# Nanobody recognition of a Thermococcaceae methyltransferase

The target is a methyltransferase from Thermococcaceae, or possibly one domain of it.

Target sequence: MKLVEEVKSLCKRLGEDNLVEAIDRFMLLNQGLEKTRGEHFAKAGIYGFLEGILTTLRIRHEDHKIEELLIRVKEAREKEEIFLRKARPPISE

Starting nanobody, numbered sequentially rather than by an antibody scheme: EVQLVESGGGLVQTGDSLRLSCAASGSNIGIHTMAWFRQAPGKQRELVARVSISGSTEYADFAKVRFTISRDTAKQTVYLQMSSLRPEDTAVYYCAVNEDLTLYWGQGTQVTVSS

Backbone model:
């Protein structure tokens, strides 16, 4: 997944190896979630996790790629959440 | 192909207002995040403002009070209204669109604020 690799590359460049490892662990966990909750739900989780990683980098570092990647990740997450909302049936209680 | 053309930059004095425009083609800006960045000499490019596909806005701290991002989807144009300009705002201003998880950039427009 292009955004995951770009965020990992940024973490590596900034010396944040523990964050790279955290991303790899999350991706393994998220594979199981895709099977149980579907592709769009799993993608929203990935983008939410990456947003958290980038926010951590923003606190620790000054690098222009952080804000550029945040724009891309936030929009990707928003699009998945819009899809999930449209795929839900209307009120069903 | 996505193309962005910024305009409206120039030389102004401290305290002036200026409106930047960014005309987009090859993309429907109503369904993508649009942003303004700026780059001053010797500095890294920095976010000024963004508007999400839902219309939510976010501003850098230096811009929160003085700048407003907006878009006109009928004209496929995004704007940056700048007020109370200061010499520190001197920079090349870039428009960006996020399409297919890729940022596309305009060529930039120079804003120079004299004291």
């Amino acid at each position: 997944m292009k955004l995951v690799e770009e965020v990992k590359s940024l973490c590596k460049r900034l010396g944040e190896d523990n964050l790279v490892e955290a991303i790899d662990r999350f991706m393994l966990l998220n594979q199981g979630l895709e099977k149980t909750r579907g592709e769009h739900f799993a993608k929203a989780g990935i983008y939410g996790f990456l947003e958290g990683i980038l926010t951590t980098l923003r606190i620790r570092h000054e690098d222009h790629k952080i804000e550029e990647l945040l724009i891309r990740v936030k929009e990707a997450r928003e699009k998945e959440e819009i899809f999930l909302r449209k795929a839900r049936p209307p009120i069903s209680e | 192909e996505v193309q962005l053309v910024e305009s409206g930059g120039g030389l102004v004095q401290t305290g002036d207002s200026l409106r930047l425009s960014c005309a987009a083609s090859g993309s429907n800006i109503g369904i993508h995040t649009m942003a303004w960045f700026r780059q001053a000499p010797g500095k890294q490019r920095e976010l000024v403002a963004r508007v999400s596909i839902s219309g939510s806005t976010e501003y850098a701290d230096f811009a929160k009070v003085r700048f407003t991002i907006s878009r006109d989807t009928a004209k496929q144009t995004v704007y940056l209204q700048m007020s109370s300009l200061r010499p520190e705002d001197t920079a090349v201003y870039y428009c960006a669109v996020n399409e297919d998880l890729t940022l596309y950039w305009g060529q930039g427009t120079q804003v120079t604020v004299s004291s």

All structures and outcomes described here are computed, not measured.

## 1. Leu103 to Lys

Leu103, in the binder's CDR3, rests against target Glu68 and Arg72. With Lys here, the predicted interface is far less stable, and the starting design remains the baseline. No reliable binding pose emerges. Lysine could pair with Glu68, but it probably sacrifices nonpolar packing and brings a positive charge close to Arg72.

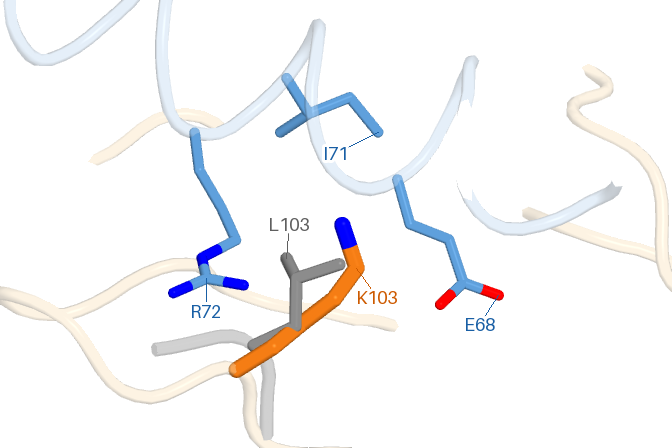
Leu103 to Lys, overlaid on the earlier pose near Glu68, Ile71 and Arg72, with the old side chain gray, the new one orange and target residues blue. Only one of the repeated predictions is pictured each time, with dashes for its possible hydrogen bonds; the text counts only contacts that most of the models share.

## 2. Glu99 to Val

Glu99, also in CDR3, has no persistent contact with the target. The binder bearing Val99 is predicted to outperform the baseline and replaces it. Valine makes no steady contact either, although framework Arg45 now lies against target His64. The contacts leave the gain largely unexplained; an effect on loop shape or overall charge is possible.

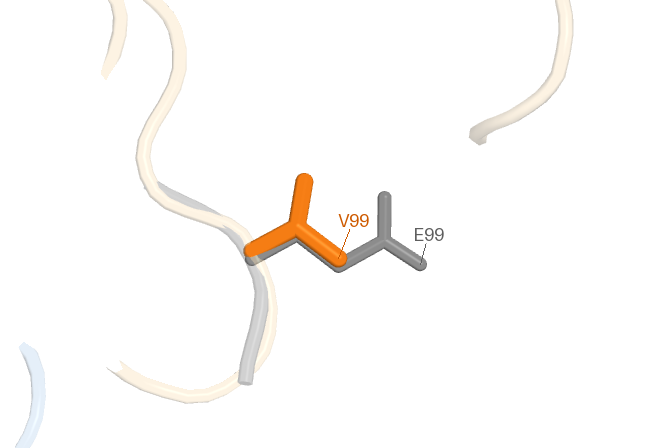
Glu99 to Val, with no target residue near enough to draw.

## 3. Leu101 to Asp

CDR3 Leu101 touches target Leu3, and its backbone hydrogen-bonds to target Arg72. With Asp, modelled binding is better, and the change is carried forward. Aspartate keeps both interactions and adds a salt bridge to Arg72, which probably outweighs the cost of lying near the target's negatively charged Glu6.

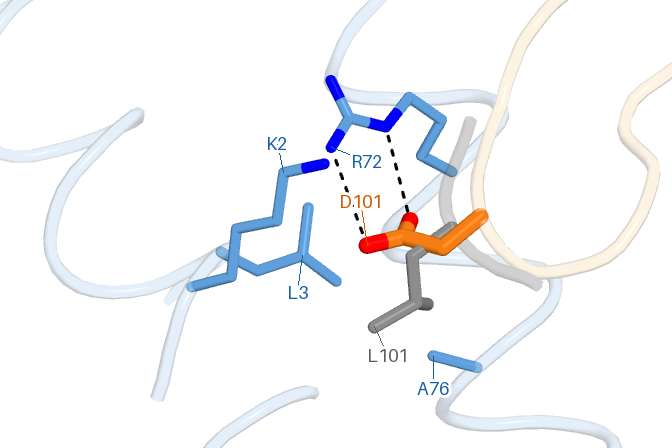
Leu101 to Asp beside target Lys2, Leu3, Arg72 and Ala76.

## 4. Ser52 to Ala and Leu103 to Pro

CDR2 Ser52 hydrogen-bonds to target Glu78, while CDR3 Leu103 lies against target Glu68 and Arg72. This candidate is expected to bind far more weakly than the baseline and is dropped. The prediction settles on no dependable pose. Alanine lacks the hydroxyl and proline restricts the backbone, so either change could be responsible.

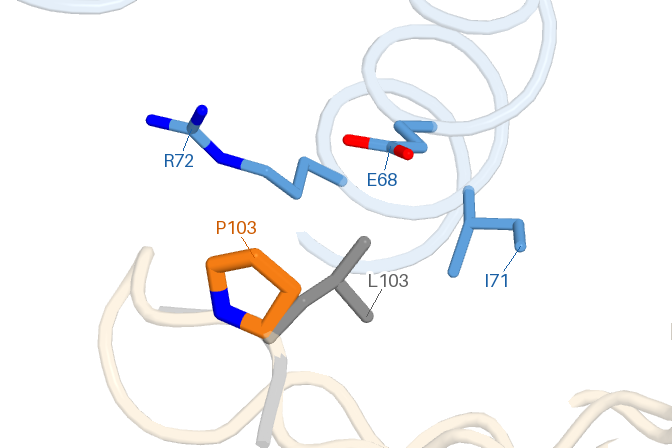
Leu103 to Pro near target Glu68, Ile71 and Arg72.

## 5. Ser54 to Gly and Asp101 to Glu

CDR2 Ser54 hydrogen-bonds to target Glu78 through both backbone and side chain, and CDR3 Asp101 forms the salt bridge to target Arg72. After these changes the computed interface is much less stable, so the baseline stands.

Gly54 retains only the backbone bond. Glu101 keeps the Leu3 contact and the backbone bond to Arg72, but trades the salt bridge for a hydrogen bond to target Tyr47. Binder Asn98 also loses its hydrogen bond to target Glu75. The longer acid seems to place its charge less well, though its share of the decline is unknown.

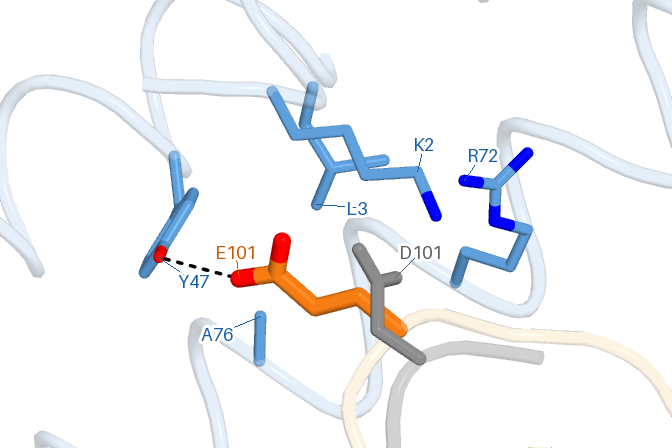
Asp101 to Glu among target Lys2, Leu3, Tyr47, Arg72 and Ala76.

## 6. Ser52 to Val

This candidate changes only Ser52, a CDR2 hydrogen-bond partner of target Glu78. It underperforms the baseline in the prediction and is set aside. Valine touches Glu78 but cannot donate a side-chain hydrogen bond, a likely reason for the decline. Binder Ile53 also loses contact with target Ile82, and binder Glu58 loses its salt bridge to target Arg58.

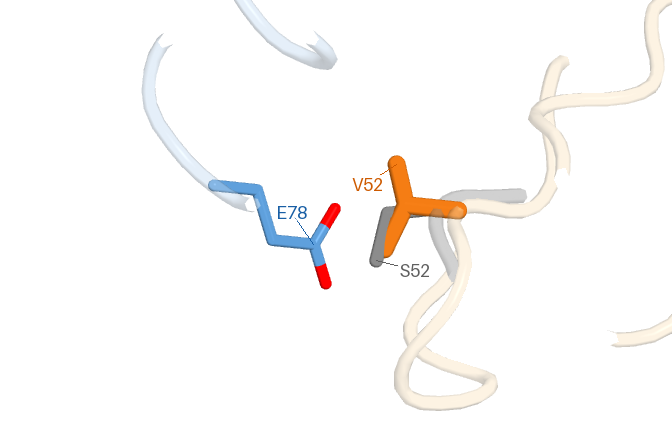
Ser52 to Val next to target Glu78.

## 7. Thr33 to Arg

CDR1 Thr33 sits against target Ile71 and hydrogen-bonds to target Glu75 through backbone and side chain. With Arg, predicted binding is far worse, and Thr stays. The candidate has no convincing pose. Although arginine complements Glu75 in charge, it is probably too long for a place where threonine fits at close range.

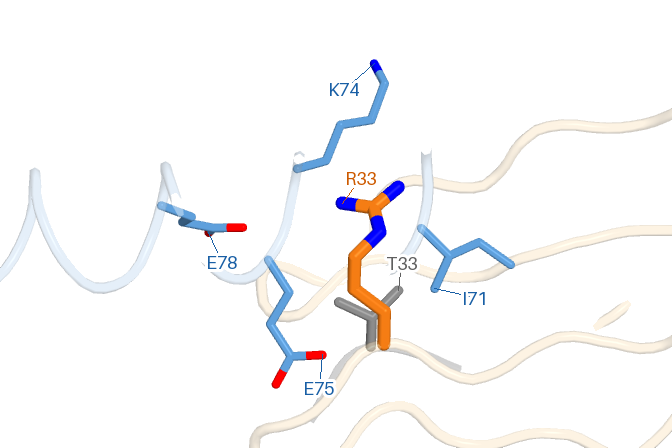
Thr33 to Arg near target Ile71, Lys74, Glu75 and Glu78.

## 8. Ala35 to Pro and Arg50 to Leu

CDR1 Ala35 only grazes target Ile71. CDR2 Arg50 lies against target Ile71 and Lys74, despite sharing the lysine's positive charge. The variant is expected to bind much more weakly than the baseline and is not kept. Its placement on the target is uncertain. Leucine would remove the repulsion, but it has less reach, and proline may distort the strand beneath CDR1; the effects cannot be separated.

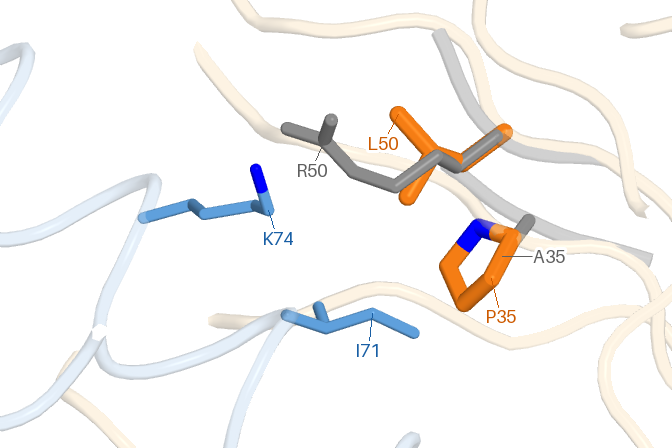
Arg50 to Leu and Ala35 to Pro, overlaid on the earlier pose near target Ile71 and Lys74.

## 9. Ile53 to Trp and Ser54 to Arg

In CDR2, Ile53 rests on target Glu75, Glu78 and Ile82, and Ser54 hydrogen-bonds to Glu78. The modelled interface with both changes is less stable, leaving the baseline in place.

Trp53 touches Glu78 and Ile82 and hydrogen-bonds to Glu78, but leaves Glu75. Arg54 gives up serine's hydrogen bonds, touching Ile82 and approaching the like charge of target Arg85. Binder Leu103 also loses contact with target Arg72. Together, the larger side chains appear to disrupt more than they add.

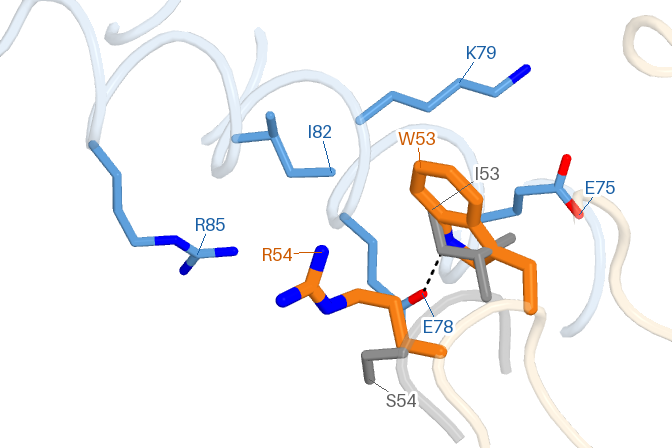
Ile53 to Trp and Ser54 to Arg beside target Glu75, Glu78, Lys79, Ile82 and Arg85.

## 10. Asp101 to Gln

CDR3 Asp101 touches target Leu3 and pairs with Arg72, with Glu6 nearby. The binder bearing Gln101 is predicted to fall short of the baseline, so Asp is retained. Glutamine preserves the Leu3 contact and the backbone bond to Arg72, avoids repulsion from Glu6 and hydrogen-bonds to target Tyr47. These benefits apparently do not repay the lost salt bridge.

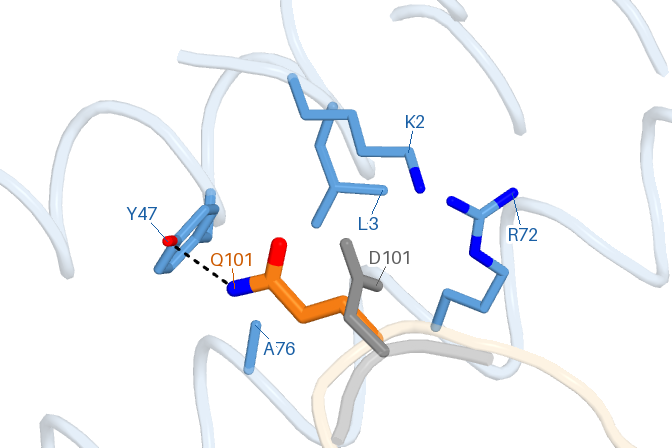
Asp101 to Gln among target Lys2, Leu3, Tyr47, Arg72 and Ala76.

## 11. Ile53 to Phe

Here CDR2 Ile53, which contacts target Glu75, Glu78 and Ile82, changes alone. With Phe, computed binding is far worse, and the candidate is discarded.

The ring keeps those contacts and reaches target Lys79, while binder His32 gains a hydrogen bond to Glu75. However, binder Ser54 loses its backbone bond to Glu78, and framework Phe37 loses contact with target Glu67. An aromatic ring may shift the binder's seating, though the contacts only partly explain so large a drop.

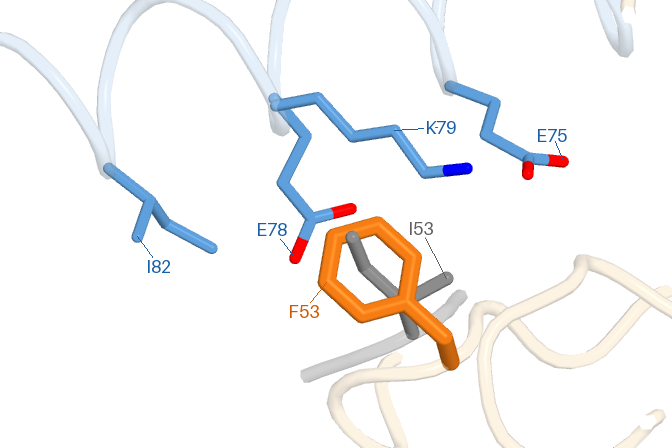
Ile53 to Phe beside target Glu75, Glu78, Lys79 and Ile82.

## 12. Asn98 to Lys

CDR3 Asn98 nestles against target Ile71, Arg72 and Glu75 and hydrogen-bonds to Glu75. The Lys variant is expected to bind far more weakly, and the baseline holds. No trustworthy pose is found. Lysine is probably too long for this site, and any attraction to Glu75 comes with repulsion from Arg72.

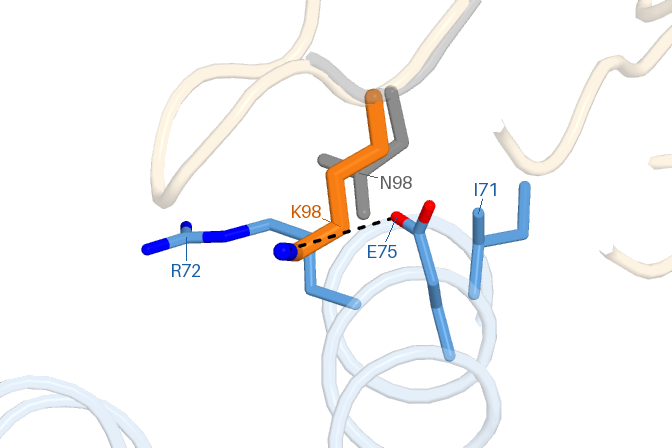
Asn98 to Lys near target Ile71, Arg72 and Glu75.

## 13. His32 to Asn and Glu58 to Tyr

CDR1 His32 brushes target Glu75 and Lys79, while CDR2 Glu58 forms salt bridges with target Arg58 and Lys74. With both changes the predicted interface is more stable, and this candidate becomes the baseline.

Asn32 remains marginal, and Tyr58 replaces the salt bridges with a hydrogen bond to target Arg58. Binder Asp101 no longer lies close to target Glu6, but binder Ile53 and Leu103 lose contact with target Ile82 and Arg72, respectively. Exposed salt bridges can be worth little in water, yet the contacts do not clearly explain the gain, and neither change can be credited alone.

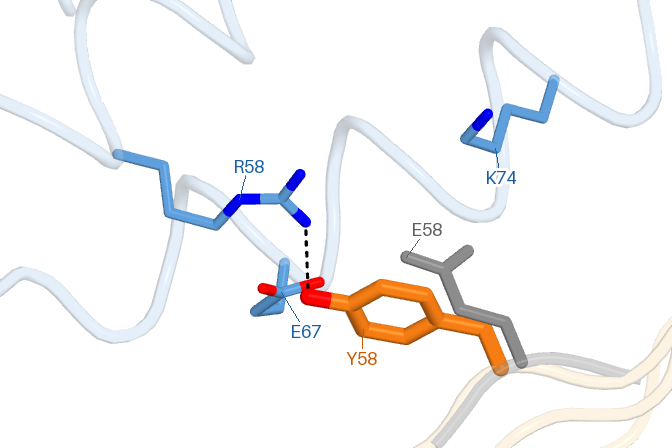
Glu58 to Tyr near target Arg58, Glu67 and Lys74.

## 14. Ile31 to Gly

In the current baseline, CDR1 Ile31 makes no lasting target contact. The binder bearing Gly31 is predicted to perform about like the baseline, which is kept. Glycine also stays clear of the target. Binder Ile53 regains target Ile82, and binder Asp101 again approaches target Glu6. The side chain at position 31 appears to contribute little.

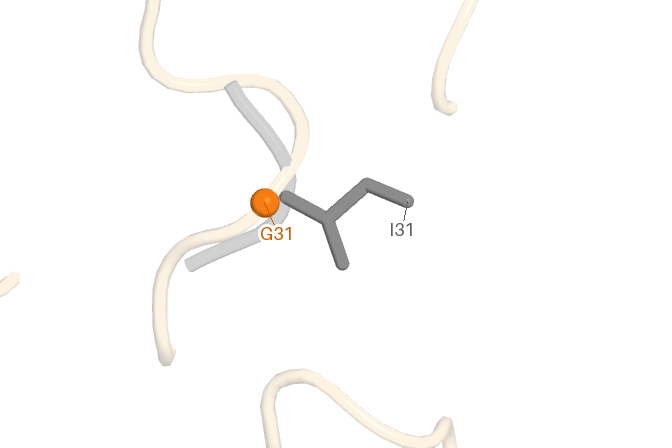
Ile31 to Gly, with no target residue within drawing range.

## 15. Asn32 to Asp and Asp101 to Gly

CDR1 Asn32 lightly touches target Glu75 and Lys79; CDR3 Asp101 engages target Leu3 and Arg72. Under these changes modelled binding is much worse, and neither is adopted.

Asp32 presses against Glu75, placing negative charge near it and Glu78, while Gly101 keeps only the backbone bond to Arg72. Binder Thr33 loses its backbone bond to Glu75, and binder Ile53 leaves Glu75 and Glu78. Binder Asp100 gains a salt bridge to Lys79, and binder Arg50 touches target Ile71, without rescuing the candidate. Repulsion at position 32 and the missing side chain at 101 may both contribute.

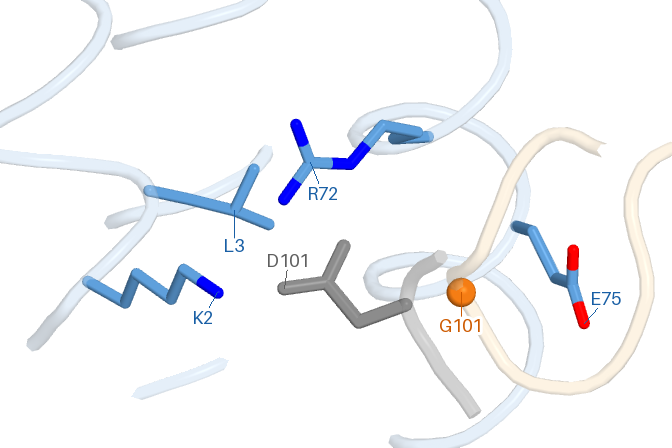
Asp101 to Gly near target Lys2, Leu3, Arg72 and Glu75.

## 16. Asp101 to His

CDR3 Asp101 again starts in contact with target Leu3 and paired with Arg72. The His variant is expected to bind more weakly than the baseline, so Asp remains. Histidine keeps the backbone bond and touches target Leu3 and Ala76, and binder Leu103 regains Arg72. As with glutamine, the new contacts seem not to compensate for the salt bridge.

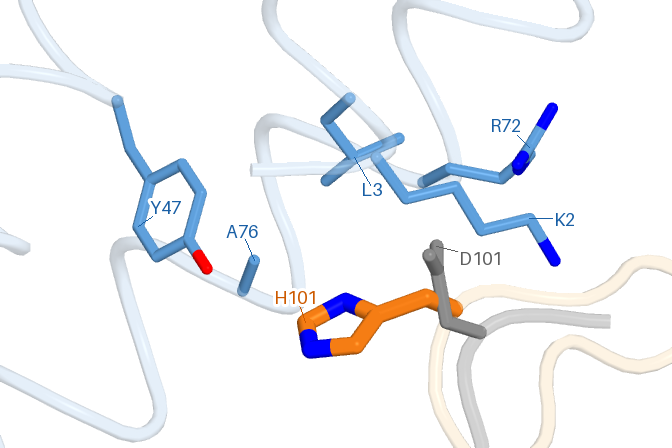
Asp101 to His among target Lys2, Leu3, Tyr47, Arg72 and Ala76.

## The resulting design

The best design overall is candidate 13, which carries His32 to Asn, Glu58 to Tyr, Glu99 to Val and Leu101 to Asp. It is predicted to bind far better than the starting nanobody, with a confidently modelled interface.

Final sequence: EVQLVESGGGLVQTGDSLRLSCAASGSNIGINTMAWFRQAPGKQRELVARVSISGSTYYADFAKVRFTISRDTAKQTVYLQMSSLRPEDTAVYYCAVNVDDTLYWGQGTQVTVSS

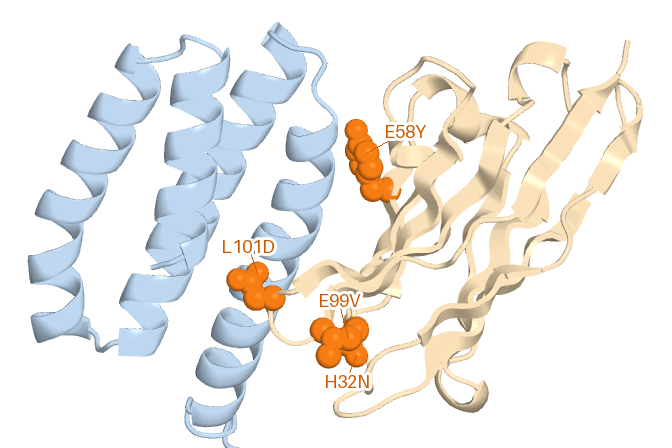
The final complex, with the target pale blue, the binder pale orange and side chains that differ from the start shown as orange spheres.

## What this target wants from a binder

The predictions favor a close fit along the target helix from Glu67 to Glu78, built around compact polar side chains. Binder Thr33 and Asn98 cover Ile71 and hydrogen-bond to Glu75, while serines at 52 and 54 suit Glu78. Between the serines, Ile53 is preferred to an aromatic residue. At position 101 the predictions favor Asp, the only residue tried that forms a salt bridge with target Arg72.

Leu103 is worth keeping against target Glu68, where the framework also contributes: Arg45 supplies a salt bridge, and Phe37 and Trp105 supply packing. Binder Leu47 and Arg50 engage target Glu67, and binder Gln44 hydrogen-bonds to target His64; of these framework and flanking contacts, only Arg50 is varied, and never alone. Val99 is favored without direct contact, Asn32 and Tyr58 are favored as a pair, and position 31 tolerates Gly.

The predictions argue against long positive side chains at 33, 98 and 103, however acidic the neighboring target surface, and against giving up short-range hydrogen bonds for extra bulk. Proline at 35 or 103 and an acid at 32 also warrant caution, although each appears only alongside another change.